The target is a bacterial GIY-YIG domain-containing protein.

Target sequence: MDAKLEAQTDTNSKPWCVYVLRCRNNSFYIGITNNLEKRLEQHTLGTGSKFVRSWRPFELVKTIPCSDSGEARRLEYDLKRLTRKKKIEVLELRMGR

Starting binder sequence: SEDVLVAALTRIIRRVGTGSPQVRANTEYQIRRMRSPEALRRLLRGIRTSPGYRAYAPLIRRVIREREQ

Predicted starting complex, target first:
Amino acid sequence: MDAKLEAQTDTNSKPWCVYVLRCRNNSFYIGITNNLEKRLEQHTLGTGSKFVRSWRPFELVKTIPCSDSGEARRLEYDLKRLTRKKKIEVLELRMGR
Amino acid sequence: SEDVLVAALTRIIRRVGTGSPQVRANTEYQIRRMRSPEALRRLLRGIRTSPGYRAYAPLIRRVIREREQ
Repeated sequence: MDAKLEAQTDTNSKPWCVYVLRCRNNSFYIGITNNLEKRLEQHTLGTGSKFVRSWRPFELVKTIPCSDSGEARRLEYDLKRLTRKKKIEVLELRMGR
Repeated sequence: SEDVLVAALTRIIRRVGTGSPQVRANTEYQIRRMRSPEALRRLLRGIRTSPGYRAYAPLIRRVIREREQ
């Protein structure tokens, strides 16, 4: 039982989160990570997702901390299914900045 | 907070300087969108010894001035 929990603490990672980018085409990219700093670096350098690379520049507009990868995955799934209008409302995003 | 962004941008600028035109444009865009003068000052200090300092320091200082008005 506890060996699996100890293995998870061996990772050099930070808490899981859902993050939201606003891309140049004004779309929102929703992703999850346990190392947001590195993921933002990857997206900026063009080695992240093809979508984000194609629509640089982008802005980080929301980060939602999660307790584990399962919560992050579920939240990502739920948010991705929302219309753009609902994403803005639920995530309390600022527009026009 | 903007701490994660400061950490990410500091690493990028220290690693590649200005990088490709796309990296540079993205980095400048993110700097222009930052809101905290204190976070911008941390970024400025973090890249002080980087080959990217001269390229980004004027922009960072300008954004700080704009936020403090």

All structures and binding outcomes here come from computation, and none has been measured.

The first mutant is G52A, and its predicted affinity for the target increases relative to the starting binder. Binder position 52 sits in a loop and makes no lasting contact with the target as either glycine or alanine. Elsewhere, binder V4 and R11 lose their packing and salt bridge, respectively, with target E37, and binder Q22 leaves target R56, so the contacts don't explain the gain. Alanine may help by restricting a flexible backbone. G52A is kept, and this mutant becomes the parent sequence, meaning the best design so far and the one new mutations are made on.

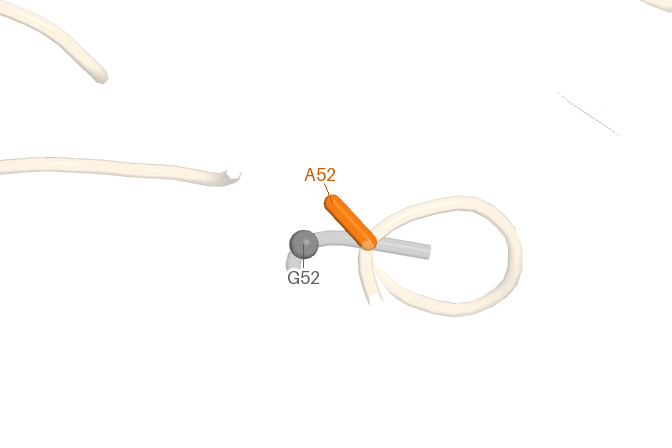
G52A, with no target residue near enough to draw; in the close-ups, old side chains are gray, new ones orange and target residues blue. The close-ups each come from a single predicted structure, whose polar contacts are dashed; a bond that most other predictions lack is treated as absent in the text.

The binder with A7H/R11Q is predicted to bind less avidly than the parent sequence. Both positions are in the binder's first helix. H7 keeps the packing that alanine had against target E37 and adds a hydrogen bond to it. R11, however, had packed against target E41 and formed a salt bridge with it, while the shorter, neutral Q11 makes no stable contact. Losing a positive charge beside this acidic patch is a plausible cause, though the two mutations aren't tested separately. Neither is kept.

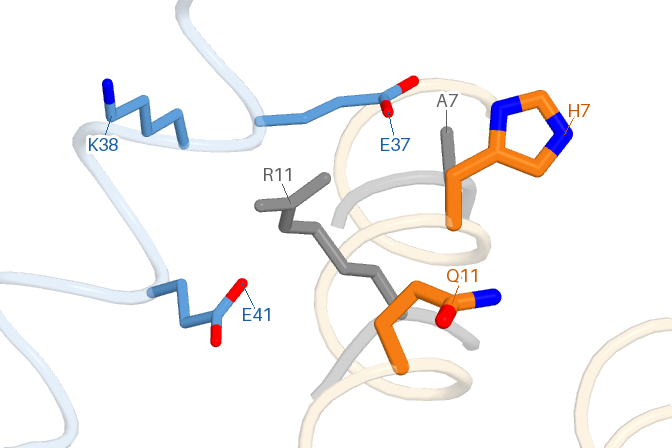
A7H/R11Q beside target E37, K38 and E41.

V16N is expected to strengthen the complex with the target. Valine at this position in the first helix only packs against target L45. Asparagine preserves that contact and also hydrogen bonds to target E41, so its amide seems well suited to a spot between a hydrophobic side chain and a carboxylate. Binder R11 also gains packing against target K38, and binder Q22 returns to target R56. V16N joins G52A in the parent sequence.

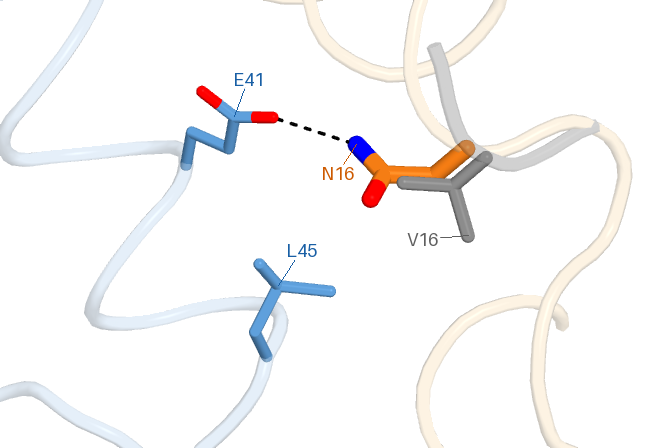
V16N with target E41 and L45.

Against the target, the V4A mutant is predicted to perform far worse than the parent sequence. Near the start of the first helix, alanine still touches target L36, as valine did, but offers less hydrophobic surface. Contacts also shift further along: binder N16 loses both target E41 and L45, while binder R11 leaves target K38 and gains a salt bridge to E37. New contacts from binder L5 to target L40 and binder Q30 to target T44 don't appear to compensate. Valine's bulk may help seat the whole helix, and V4 stays.

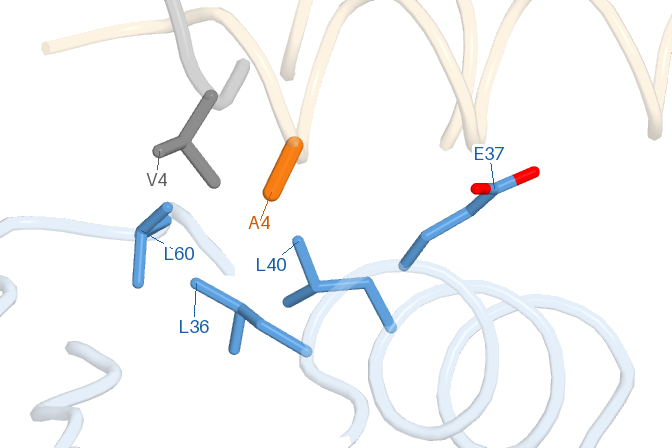
V4A among target L36, E37, L40 and L60.

With A8Y, computed affinity decreases relative to the parent sequence. Binder A8, in the first helix, lies against target E37 and L40. Tyrosine keeps these contacts, reaches on to target E41 and T44, and hydrogen bonds to T44. But binder R11 loses its packing against target E37 and K38, and binder N16 loses its hydrogen bond to target E41. The large ring probably disturbs its neighbours' fit enough to outweigh what it adds. Alanine is retained.

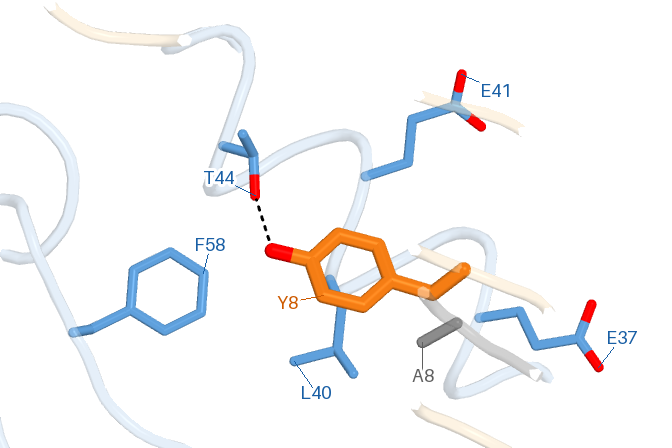
A8Y with target E37, L40, E41, T44 and F58.

The Q22P/Q30L mutant should, by prediction, bind more avidly than the parent sequence. These positions are in the binder's second helix. P22 packs against target R56 as glutamine did, and proline near the beginning of a helix can steady the local backbone. Q30 only grazed target T44, F58, E59 and L60, whereas leucine settles against the F58 ring. Binder L5 also picks up target L60. Either mutation could be responsible for the gain, and both enter the parent sequence.

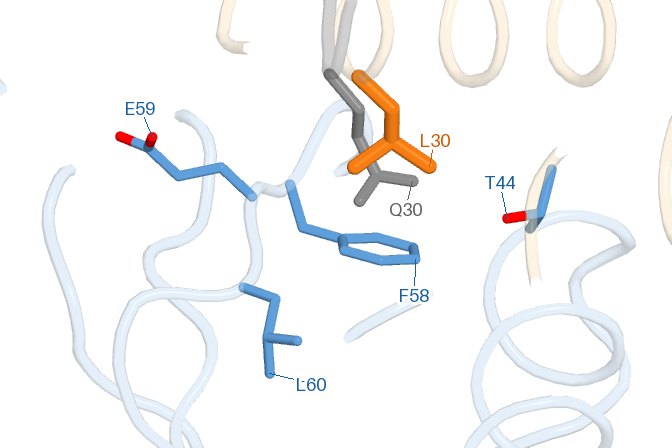
The Q30L mutation with target T44, F58, E59 and L60.

T27L/Y29A is expected to weaken the complex greatly. In the second helix, L27 packs against target T44, which threonine only brushed. Binder Y29 had covered target P57 and F58, and alanine reaches only P57. Binder L5 also loses target L60, and binder R11 loses target K38. Removing the ring from this hydrophobic surface is a likely cost, but leucine crowding the interface could contribute too. Both mutations are dropped.

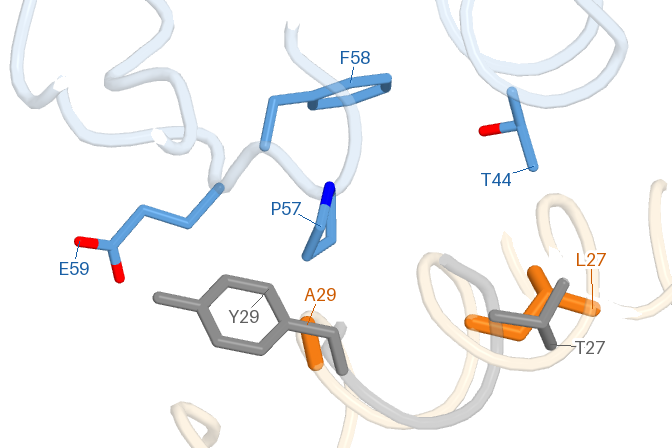
T27L/Y29A near target T44, P57, F58 and E59.

In the modelling, R11Y/Y29Q performs far worse against the target than the parent sequence. No reliable binding arrangement emerges, so the new side chains can't be assigned contacts. In the parent sequence, binder R11 lies along target E37, K38 and E41 and forms a salt bridge with E41, while binder Y29 covers target P57 and F58. The mutant gives up a positive charge on one helix and an aromatic ring on the other, and either loss could matter. The parent sequence stands.

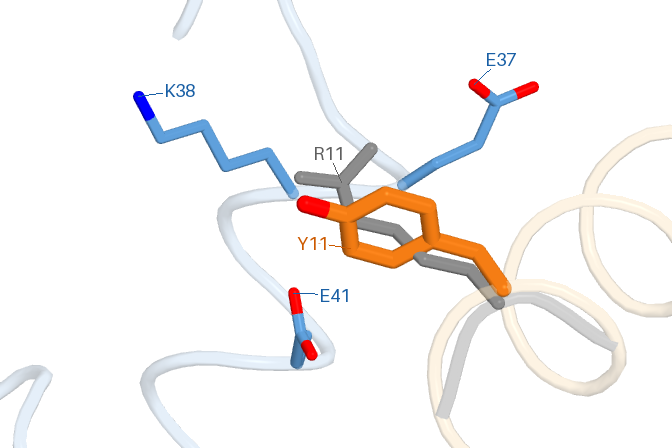
R11Y near target E37, K38 and E41, with the mutant laid onto the parent sequence's pose.

Predicted affinity following R11G/I12Y falls sharply from that of the parent sequence. Again, the position of the binder on the target is too uncertain to read contacts from. Glycine removes the R11 side chain that paired with target E41, and it also tends to destabilize helices. Tyrosine puts a much larger group where binder I12 fitted against target E41 and T44. The damage can't be divided between them, and neither is carried forward.

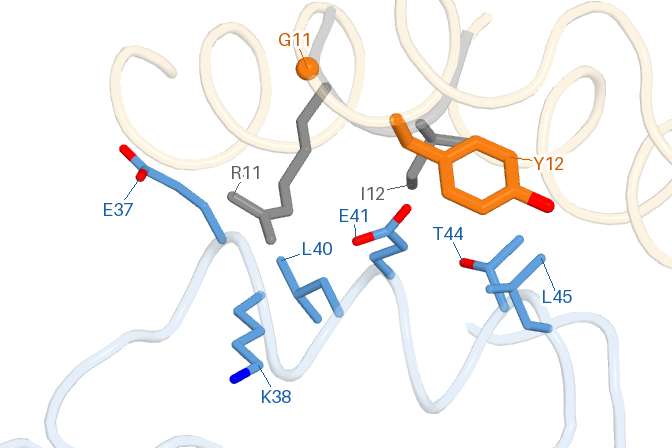
R11G/I12Y laid onto the parent sequence's pose, with target E37, K38, L40, E41, T44 and L45.

The binder with R33H is predicted to bind about as avidly as the parent sequence. Arginine, late in the second helix, packs against target E59 and forms a salt bridge with it. Histidine keeps the packing without the salt bridge, and binder Y29 gains contact with E59. This charge pair therefore looks dispensable, at least when the packing survives. With no clear gain, R33 remains.

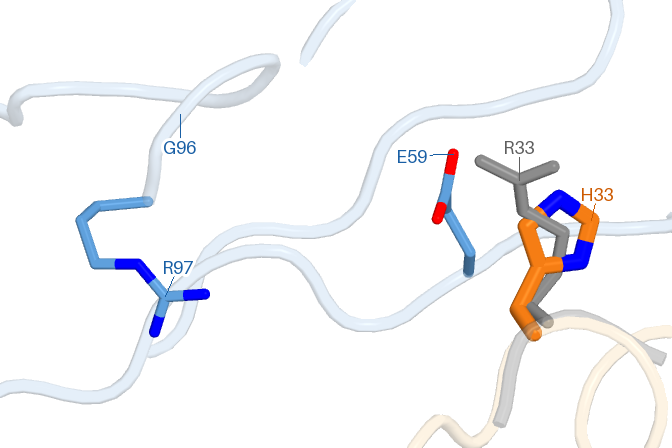
R33H with target E59, G96 and R97.

L30A is expected to leave the strength of the complex essentially unchanged. Alanine loses the contact that leucine made with target F58, while binder Y29 gains target E59 and binder R33 comes close to the like-charged target R97. Leucine's packing thus seems to contribute little. The earlier gain from Q22P/Q30L may owe more to the proline, or to removing glutamine from position 30. The parent sequence keeps L30.

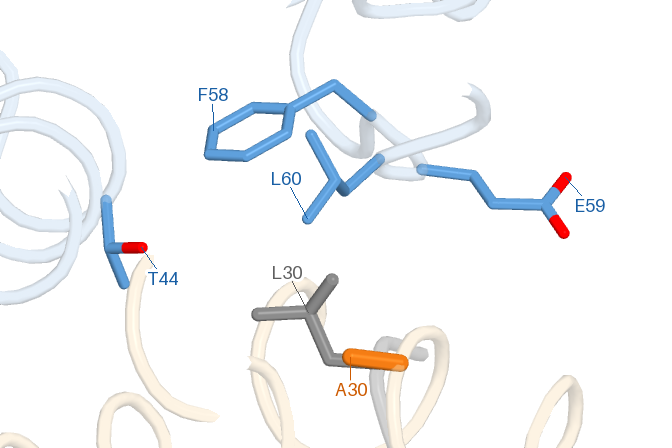
L30A near target T44, F58, E59 and L60.

Against the target, I12N is computed to do far worse than the parent sequence. Isoleucine, in the first helix, packs against target E41 and T44, and asparagine holds on to E41 alone. The losses spread across both helices: binder L5, P22 and L30 lose target L60, R56 and F58, respectively. This single mutation suggests that a hydrophobic side chain at position 12 helps hold the whole interface in place. I12 stays.

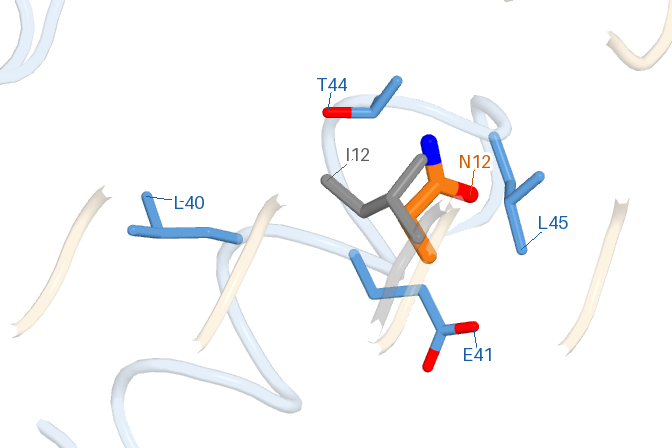
I12N with target L40, E41, T44 and L45.

Predicted affinity is roughly maintained following L5V. The shorter valine in the first helix still packs against target L60, as leucine does in the parent sequence. Binder Y29 gains contact with target E59, and binder R33 with target R97. Either branched hydrophobic side chain appears adequate here, and L5 is left in place.

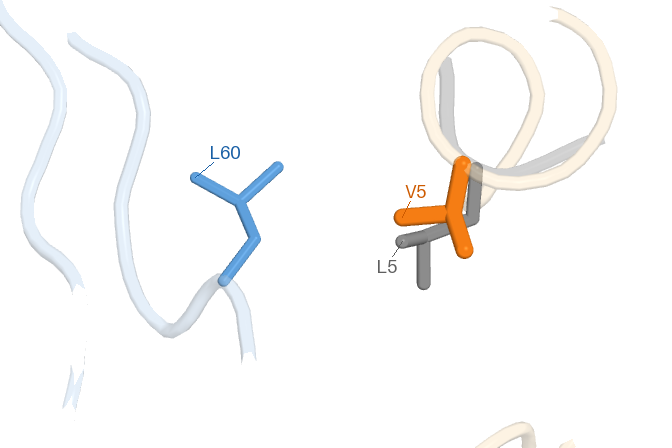
L5V beside target L60.

The Y29L binder should have about the same predicted affinity as the parent sequence. Leucine covers target P57 and F58 just as tyrosine does, although binder N26 loses its hydrogen bond to target T44 and binder L30 loses target F58. An aromatic ring is apparently not required at position 29 if enough hydrophobic bulk remains. The mutation isn't adopted.

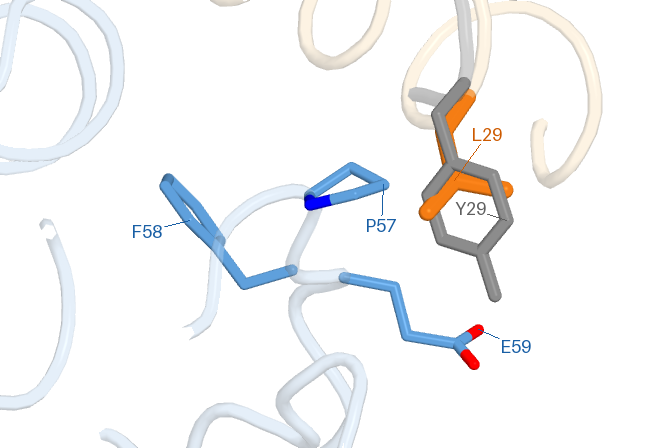
Y29L with target P57, F58 and E59.

N16D is expected to weaken the complex. Asparagine hydrogen bonds to target E41 and packs against L45, while aspartate holds neither contact. The two are nearly the same shape, but aspartate swaps a hydrogen bond donor for a negative charge, which E41 probably repels. Among other shifts, binder N26 loses its hydrogen bond to target T44, and binder L5 loses target L60. N16 is retained.

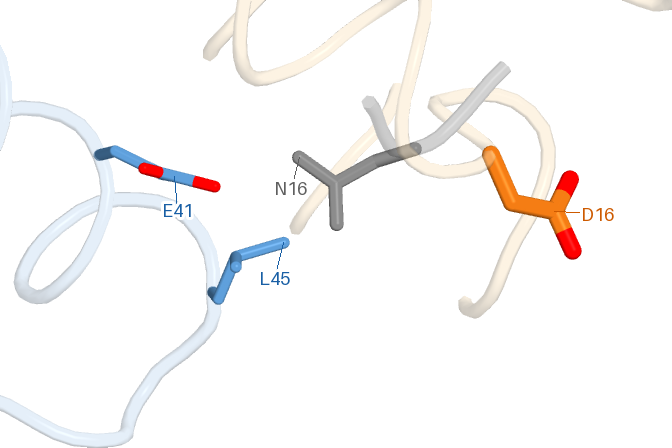
N16D near target E41 and L45.

The Y29F mutant is predicted to perform on par with the parent sequence. Phenylalanine keeps the packing against target P57 and F58 and also touches E59. The tyrosine hydroxyl seems unnecessary, consistent with leucine being tolerated here. The parent sequence keeps Y29.

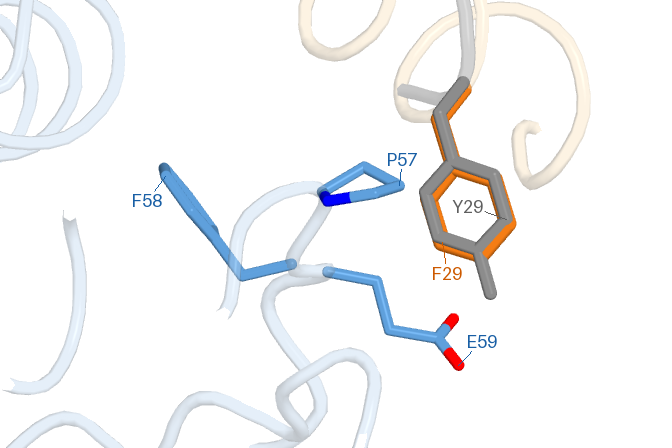
Y29F with target P57, F58 and E59.

The best design overall carries G52A/V16N/Q22P/Q30L. It is predicted to bind far better than the starting binder, and its interface is modelled with confidence.

Final binder sequence: SEDVLVAALTRIIRRNGTGSPPVRANTEYLIRRMRSPEALRRLLRGIRTSPAYRAYAPLIRRVIREREQ

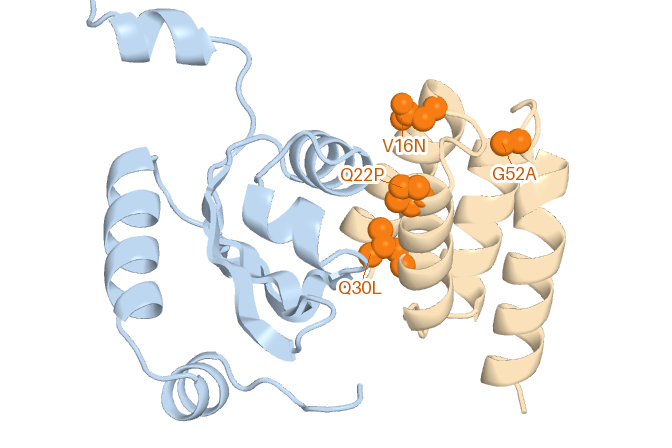
The final complex, with the target in pale blue, the binder in pale orange and side chains that differ from the start as orange spheres.

For this target, the predictions favor a first helix fitted closely against the target helix running from L36 to L45. The clearest needs are hydrophobic bulk at binder V4, against target L36, and at binder I12, against target E41 and T44, with a small residue at binder position 8. Target E41 is met by the positive charges of binder R11 and R15 and by the neutral amide of N16. Every mutant lacking R11 has weaker predicted binding, though each also carries another mutation, and R15 is untested.

On the second helix, the predictions favor a sizeable hydrophobic residue at position 29 over target P57 and F58, with tyrosine, phenylalanine and leucine all serving. Binder N26 hydrogen bonds to target T44 and the F58 backbone, but is never varied. P22 and L30 are favored as a pair, as is A52 away from the interface, while positions 5, 30 and 33 tolerate the substitutions tried. The changes to avoid are shrinking V4, making position 12 polar, putting a large ring at position 8 and placing a negative charge at position 16, next to target E41.